# Fitting a nanobody around the histidine of an HPt domain

A histidine sits on one of the helices of our target, an HPt domain-containing protein from Enterocloster clostridioformis. HPt domains typically use such a residue to pass phosphate between signaling proteins. Here it is part of the binding site for a nanobody (VHH). All structures and binding effects below come from computation, and none has been tested at the bench.

Target sequence: MDEVRKERLMVAGIDVNGTLERFMGNEALLEQMLNKFKDDTHFQKLLEAAKQLNGDEGLSFSHTLKGMCGNLGMTELYELFDRQVRIFRGGDIADAFALLSEITPVYERMMEAICGVA

Starting nanobody: QVQLVESGGGLVQAGGSLRLSCAASGRTDDIGRMGWFRQAPGKEREFVAVVFAYLGGTDYAHSVKGRFTISRDNAKNTVYLQMNSLKPEDTAVYYCAVEDSFSAGGRKDYWGQGTQVTVSS

Numbering runs sequentially along each chain, with no antibody scheme. The histidine is the target's His63, and the nanobody's CDR1 and CDR2 loops meet beside it. Each candidate mutates the best nanobody so far, called the template, and is compared with it.

## The loops around His63

The first candidate, D30I/G56F/S101R, likely disfavors complex formation by a wide margin, and no reliable docked structure emerges. In the template, CDR1's Asp30 forms a salt bridge with the target's Lys66, which isoleucine cannot do. Gly56 in CDR2 has no steady partner and Ser101 in CDR3 only grazes the target's Tyr78, so their bulky replacements may also share the blame.

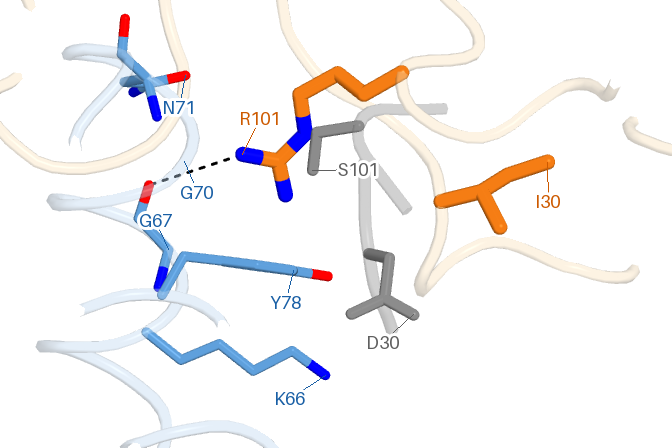
S101R and D30I near the target's Lys66 and Tyr78, with old side chains in gray, new ones in orange and target residues in blue. The close-ups each come from a single predicted structure, whose polar contacts are dashed; a bond that most other predictions lack is treated as absent in the text.

Relative to the template, D29A/Y54G/G56N/E99D is predicted to make the interaction much weaker, with no convincing binding mode. The nanobody's Asp29 had hydrogen-bonded to the target's His63 and paired with its Arg89, while Tyr54 lay against target residues His63, Thr64, Gly67 and Met68. Alanine and glycine strip away both the charge and the ring, a plausible cause, though four simultaneous mutations prevent a firm verdict.

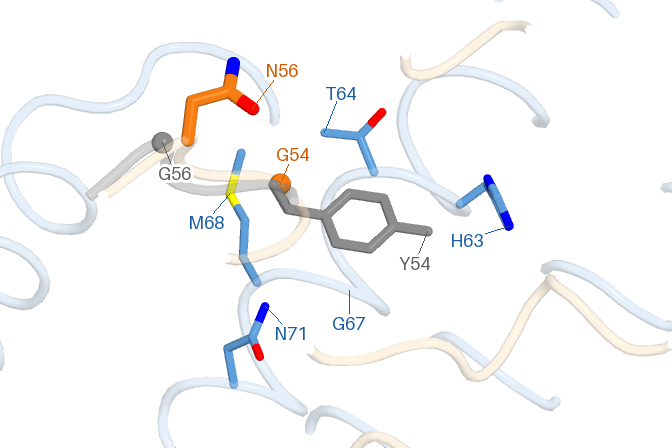
Y54G and G56N beside the target's His63, Thr64, Gly67 and Met68.

## CDR2 and the methionine patch

For the L55F/G57I/R107Y variant, the modeled interface binds about as well as before, so the template stays. The nanobody's Leu55 occupies a greasy patch formed by the target's Met33, Met68, Leu72 and Lys36. Phenylalanine extends that contact to the target's Phe37, Ile57 settles against its Leu29 and Met33, and Tyr107 removes a like-charge pairing with its Arg22. However, the nanobody's Phe52 and Tyr54 lose their contacts with the target's Asn71, perhaps canceling the gains.

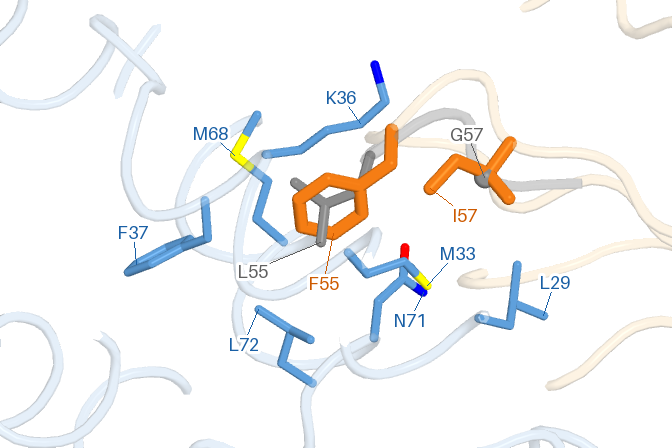
L55F and G57I with the target's Leu29, Met33, Lys36, Phe37 and Met68.

F52L/Y54L/R107Q likely disfavors complex formation strongly, leaving the nanobody without a dependable placement. Its Phe52 had rested on the target's Phe23, Met33 and Asn71, and its Tyr54 beside His63. Leucine is hydrophobic but lacks a broad, flat face, so losing both rings may outweigh any relief from neutralizing position 107.

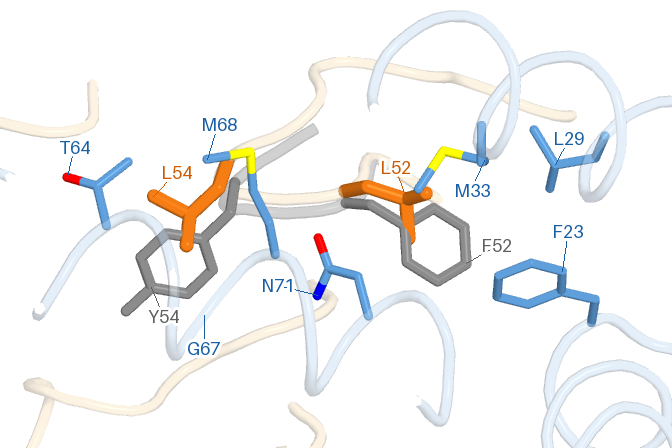
Y54L and F52L near the target's Phe23, Met33, Gly67 and Met68.

Against the template, L55F/G57R/F102V is expected to weaken the interaction greatly, and the model settles on no clear complex. L55F was tolerated in other company, which casts suspicion on its partners here. Arginine at 57 would put a positive charge near the target's Lys36, while valine replaces a CDR3 ring that merely brushed the target's Tyr78.

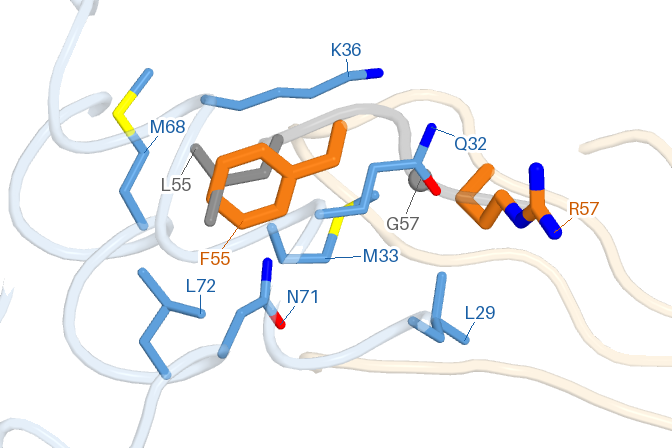
L55F and G57R facing the target's Leu29, Gln32, Met33 and Lys36.

For the D30L/V50G/D59E/F102R variant, predicted binding is far worse, and the docking is unresolved. Leucine at 30 cannot form the salt bridge to the target's Lys66, and glutamate lengthens the side chain that hydrogen-bonded to its Asn26. The nanobody's Val50 has no steady target contact, but glycine there might loosen the base of CDR2.

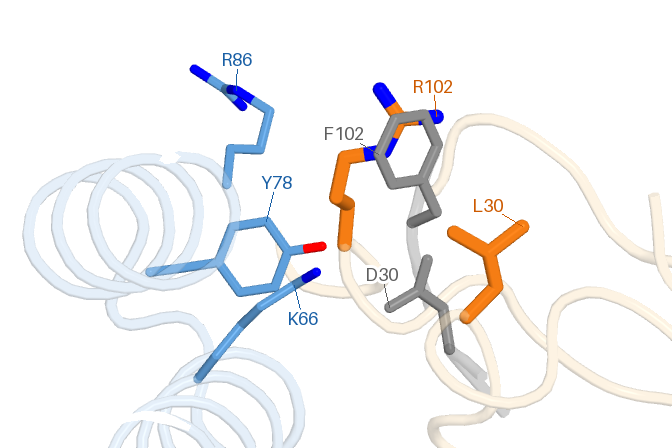
F102R and D30L with the target's Lys66, Tyr78 and Arg86.

Y54M/L55W/E99Q likely works heavily against complex formation, and yields no trustworthy arrangement of the two proteins. A flexible methionine replaces the ring over the target's Gly67, and tryptophan may be too large for the leucine's place between target residues Met33 and Met68. The nanobody's Glu99 had only skimmed the target's Arg22.

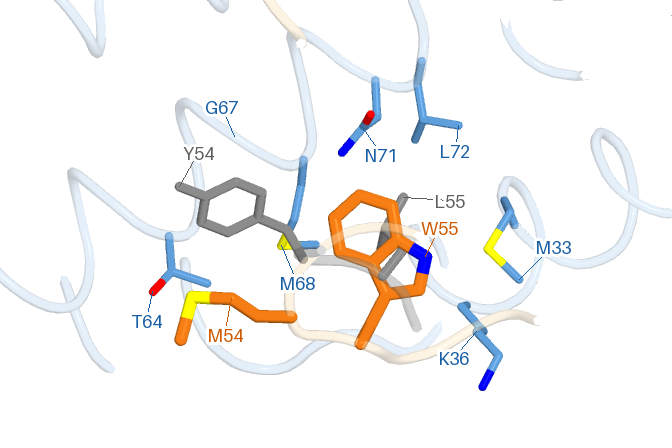
L55W and Y54M beside the target's Met33, Gly67, Met68 and Leu72.

Compared with the template, F52L/L55R/R107L makes the predicted interaction much weaker, again without a well-defined complex. Arginine at 55 would bring a charge into the target's hydrophobic patch, next to the already positive Lys36. That looks costly, though the nanobody also loses the ring that met the target's Phe23.

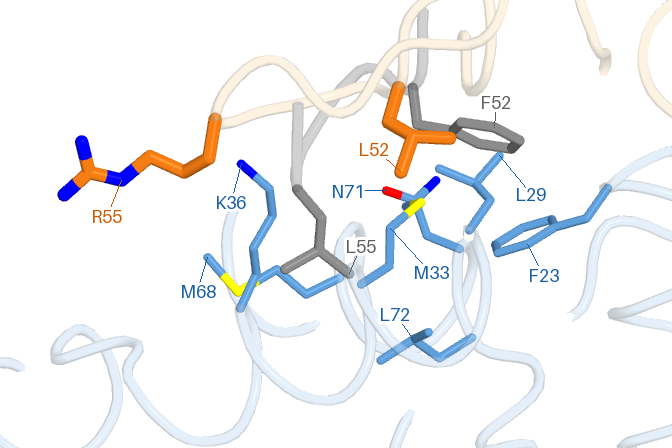
L55R and F52L, laid onto the template's pose, with the target's Phe23, Met33, Lys36 and Met68.

## Around the target's Asn71

For the G32A/Y54W/G57D/D59E variant, the interface is predicted to bind worse. Trp54 leaves the target's His63, Thr64 and Gly67 and reaches toward its Met33 and Leu72, where the nanobody's Leu55 sits. Leu55 loses touch with the target's Met68, and the backbone hydrogen bonds from positions 32, 54 and 55 to its Asn71 disappear. The larger ring may be displacing its neighbor, and a new salt bridge from Asp57 to the target's Lys36 does not rescue the design.

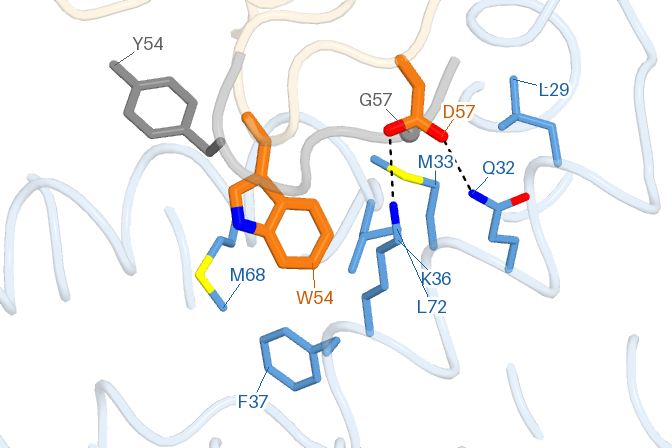
Y54W and G57D with the target's Gln32, Met33, Lys36, Met68 and Leu72.

R33W/L55V/T58M likely leaves complex formation about where it was, and is not carried forward. Val55 still fits against the target's Met33, Met68 and Leu72 and keeps the backbone bond to its Asn71, suggesting that a smaller hydrophobic residue can serve. Trp33 gives up the arginine's hydrogen bond to the backbone of the target's Arg22, while Met58, like threonine, hardly reaches the target's Leu29.

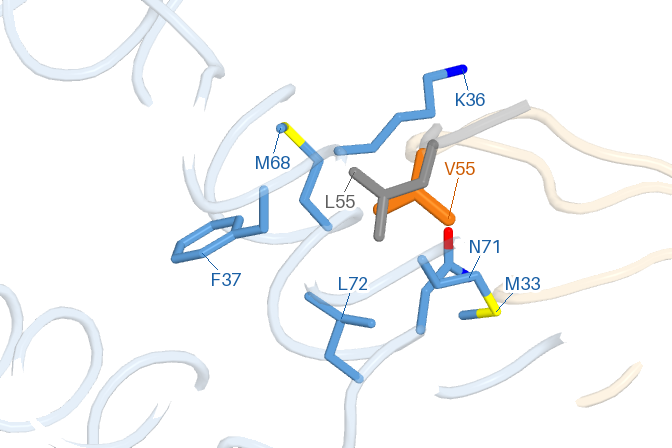
L55V among the target's Met33, Lys36, Met68, Asn71 and Leu72.

Relative to the template, Y54F/L55F/F102P/R107G makes the modeled interaction weaker. Phe55 again reaches the target's Phe37, and Pro102 meets its Gly70. But Phe54 lacks the tyrosine's contact with the target's Thr64 and its backbone bond to Asn71, and the nanobody's hold on the target's Arg22 loosens at positions 33 and 107. Both docked candidates with Phe55 lose that same bond to Asn71, hinting that the extra bulk shifts CDR2.

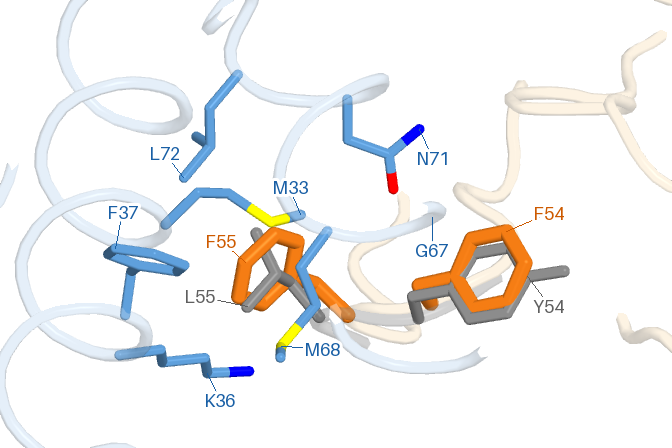
L55F and Y54F near the target's Met33, Phe37, Gly67, Met68 and Asn71.

For the G32S/F52H/Y54R/G57R variant, computed binding is much worse, with no credible docking. Both CDR2 rings become more polar residues, and two new arginines approach a target face that already carries Lys36 and Lys66. Lost hydrophobic packing and charge repulsion are both reasonable explanations.

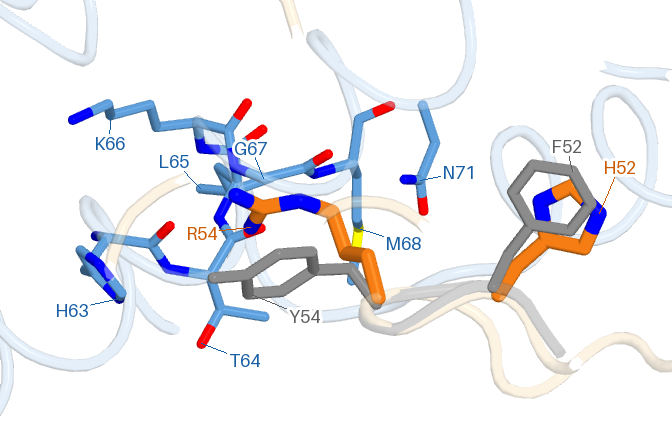
Y54R and F52H, laid onto the template's pose, with the target's His63, Lys66, Gly67 and Met68.

## Where CDR2 and CDR3 meet the helices

A53V likely favors complex formation, and it becomes the new template. As a lone mutation it earns the credit, yet valine, like alanine, scarcely touches the target's Asn71. The new contacts appear in CDR3, where Ser101 and Ser103 engage the target's Tyr78. Valine may steady the loops from within, but its own contacts do not explain the gain.

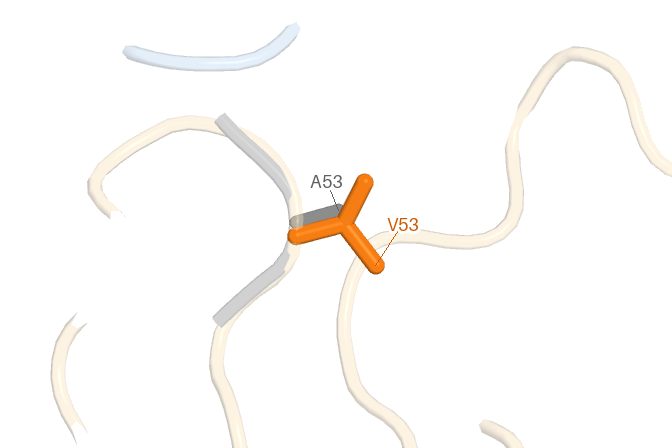
A53V, with no target residue close enough to be drawn.

Relative to this template, Y54G/D59N/A104T/R107K is predicted to make the interaction far weaker. Gly54 keeps the backbone bond to the target's Asn71 but abandons the surface from His63 to Met68, suggesting that the bond cannot substitute for the ring. Asn59 also drops the hydrogen bond to the target's Asn26, and a new salt bridge from Lys107 to its Glu21 is not enough to compensate.

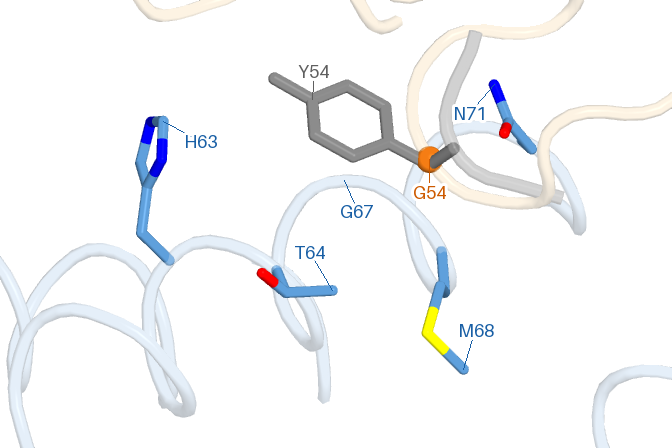
Y54G beside the target's His63, Thr64, Gly67, Met68 and Asn71.

For the G32L/Y54F/F102P variant, the interface is predicted to bind better, and all three mutations join the template. Leu32 keeps the glycine's backbone bond to the target's Asn71 and now covers its Gly67 and Gly70, whose lack of side chains leaves room on the helix. Phe54 retains all the tyrosine's contacts, so the hydroxyl seems dispensable, and Pro102 stays at the fringe near the target's Tyr78. Leu32 is a tempting explanation, since Y54F and F102P appeared together in a weaker candidate, but other positions differed there too.

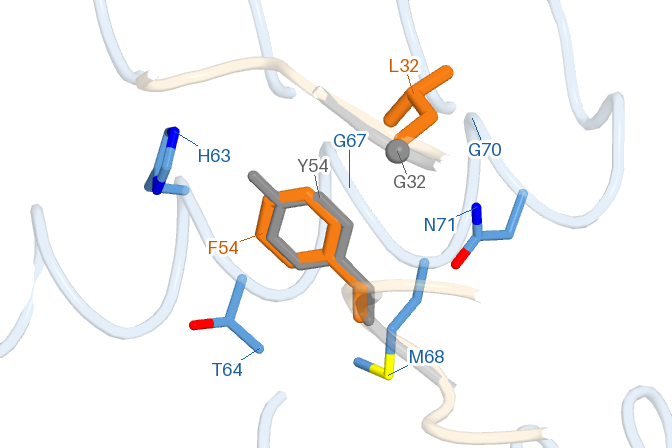
Y54F and G32L over the target's His63, Gly67, Met68, Gly70 and Asn71.

## The rim at Arg22

T58M/E99N/R107G/K108Y likely favors complex formation, and all four mutations are carried forward. None of the new side chains makes a firm target contact. Gly107 gives up the arginine's hydrogen bond to the target's Gly70, but also removes a positive charge beside its Arg22. Meanwhile the nanobody's Pro102 settles onto the target's Tyr78 as Ser101 lets go. Charge relief and a reshaped CDR3 could contribute, although earlier candidates that neutralized position 107 brought no gain.

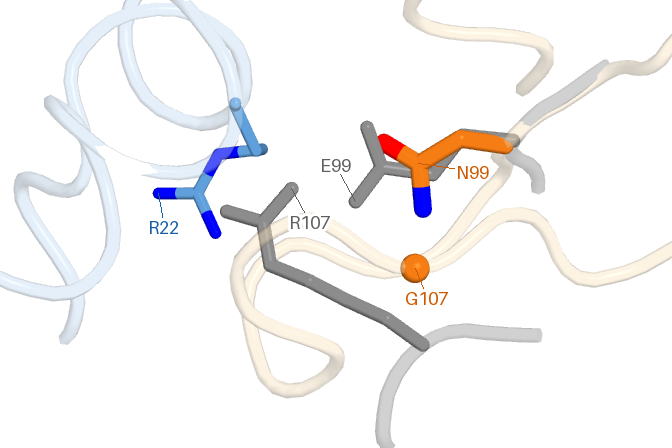
R107G and E99N near the target's Arg22, with the previous nanobody laid onto the new pose.

Relative to the updated template, N99Y makes the predicted interaction weaker, so Asn99 stays. Tyrosine presses against the target's Arg22, which asparagine only grazed. Rings often pair well with arginine, and the contacts do not explain this loss. One possibility is that the bulk crowds CDR3.

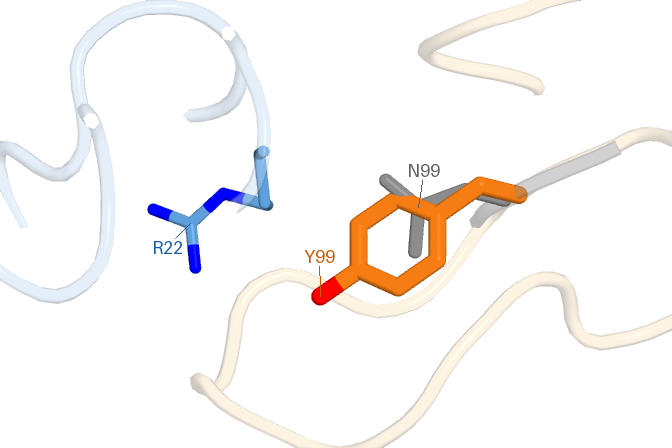
N99Y next to the target's Arg22.

## The surface from His63 to Met68

For the D30E/F54K/D59S variant, the modeled interface binds far worse. Glu30 keeps its links to the target's His63 and Lys66 and adds Arg89, and Ser59 still hydrogen-bonds to the target's Asn26. That leaves Lys54 as the main suspect: it touches the target's Gly67 and Met68, but loses His63, Thr64 and the backbone bond to Asn71. A slender, charged chain seems a poor substitute for a flat ring.

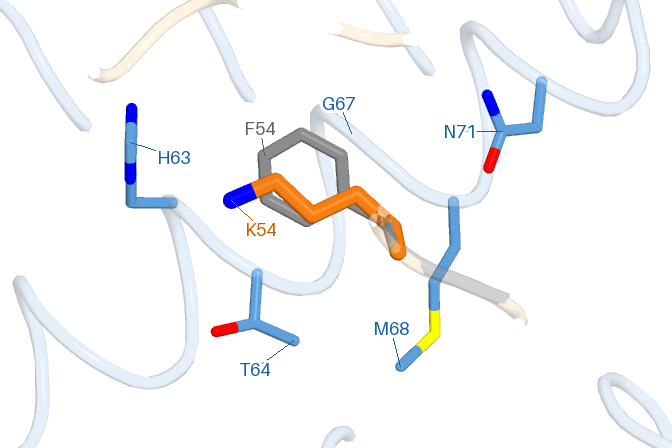
F54K against the target's His63, Thr64, Gly67, Met68 and Asn71.

V53E/F54L/M58Y likely disfavors complex formation, leaving the template unchanged. Leu54 reaches only the target's Met68, and neighboring Leu55 loses its contacts with the target's Met33 and Asn71. Glu53 gains a backbone bond to Asn71, while Tyr58 remains peripheral. The missing ring and the replacement of the helpful valine could both be unsettling CDR2.

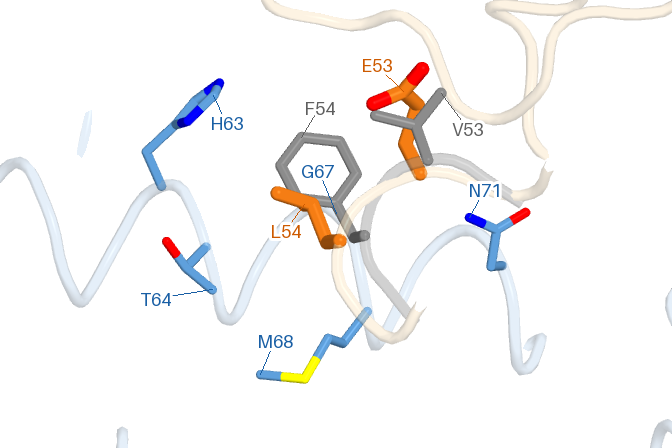
F54L and V53E near the target's His63, Gly67, Met68 and Asn71.

## The assembled interface

The best design carries G32L/A53V/Y54F/T58M/E99N/F102P/R107G/K108Y. Its interface is modeled with confidence, and it is predicted to bind far better than the starting nanobody.

Final sequence: QVQLVESGGGLVQAGGSLRLSCAASGRTDDILRMGWFRQAPGKEREFVAVVFVFLGGMDYAHSVKGRFTISRDNAKNTVYLQMNSLKPEDTAVYYCAVNDSPSAGGGYDYWGQGTQVTVSS

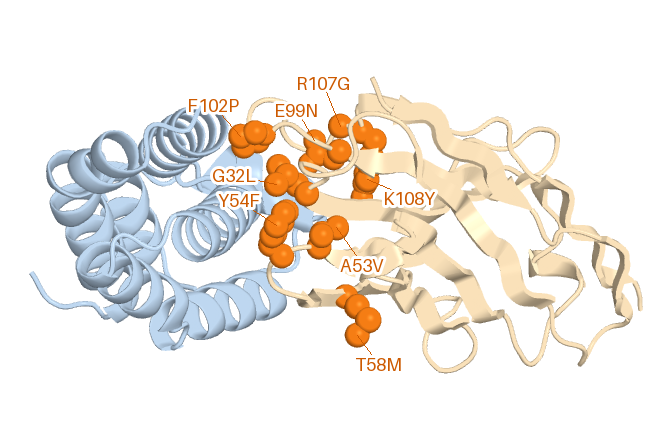
The whole final complex, with the target in pale blue, the nanobody in pale orange and the side chains that differ from the start as orange spheres.

## What this target wants

The predictions favor a hydrophobic center anchored by the nanobody's backbone, which bonds to the target's Asn71 from positions 32, 54 and 55. Position 54 does best with phenylalanine or tyrosine lying across target residues His63, Thr64, Gly67 and Met68. Position 55 suits a moderate hydrophobic residue such as leucine against the target's Met33, Met68 and Leu72. The best design also keeps Phe52 on the target's Phe23, covers its Gly67 and Gly70 with Leu32, and uses Val53, whose benefit appears indirect.

At the edges, the favored design has acidic residues at 29 and 30 facing the target's His63, Lys66 and Arg89, and Asp59 bonded to its Asn26. CDR3 places Pro102 on the target's Tyr78 and meets its Glu21 and Arg22 through backbone bonds, with small, uncharged residues at 99 and 107.

The predictions argue against tyrosine at 99, tryptophan at 54 or 55, losing either CDR2 ring, and adding positive charge at 54, 55 or 57. Only the first of these was tested alone, so the rest are patterns across combined mutations. Extra contacts by themselves are a poor guide here, especially when they come at the expense of the ring at 54 or the backbone bonds to the target's Asn71.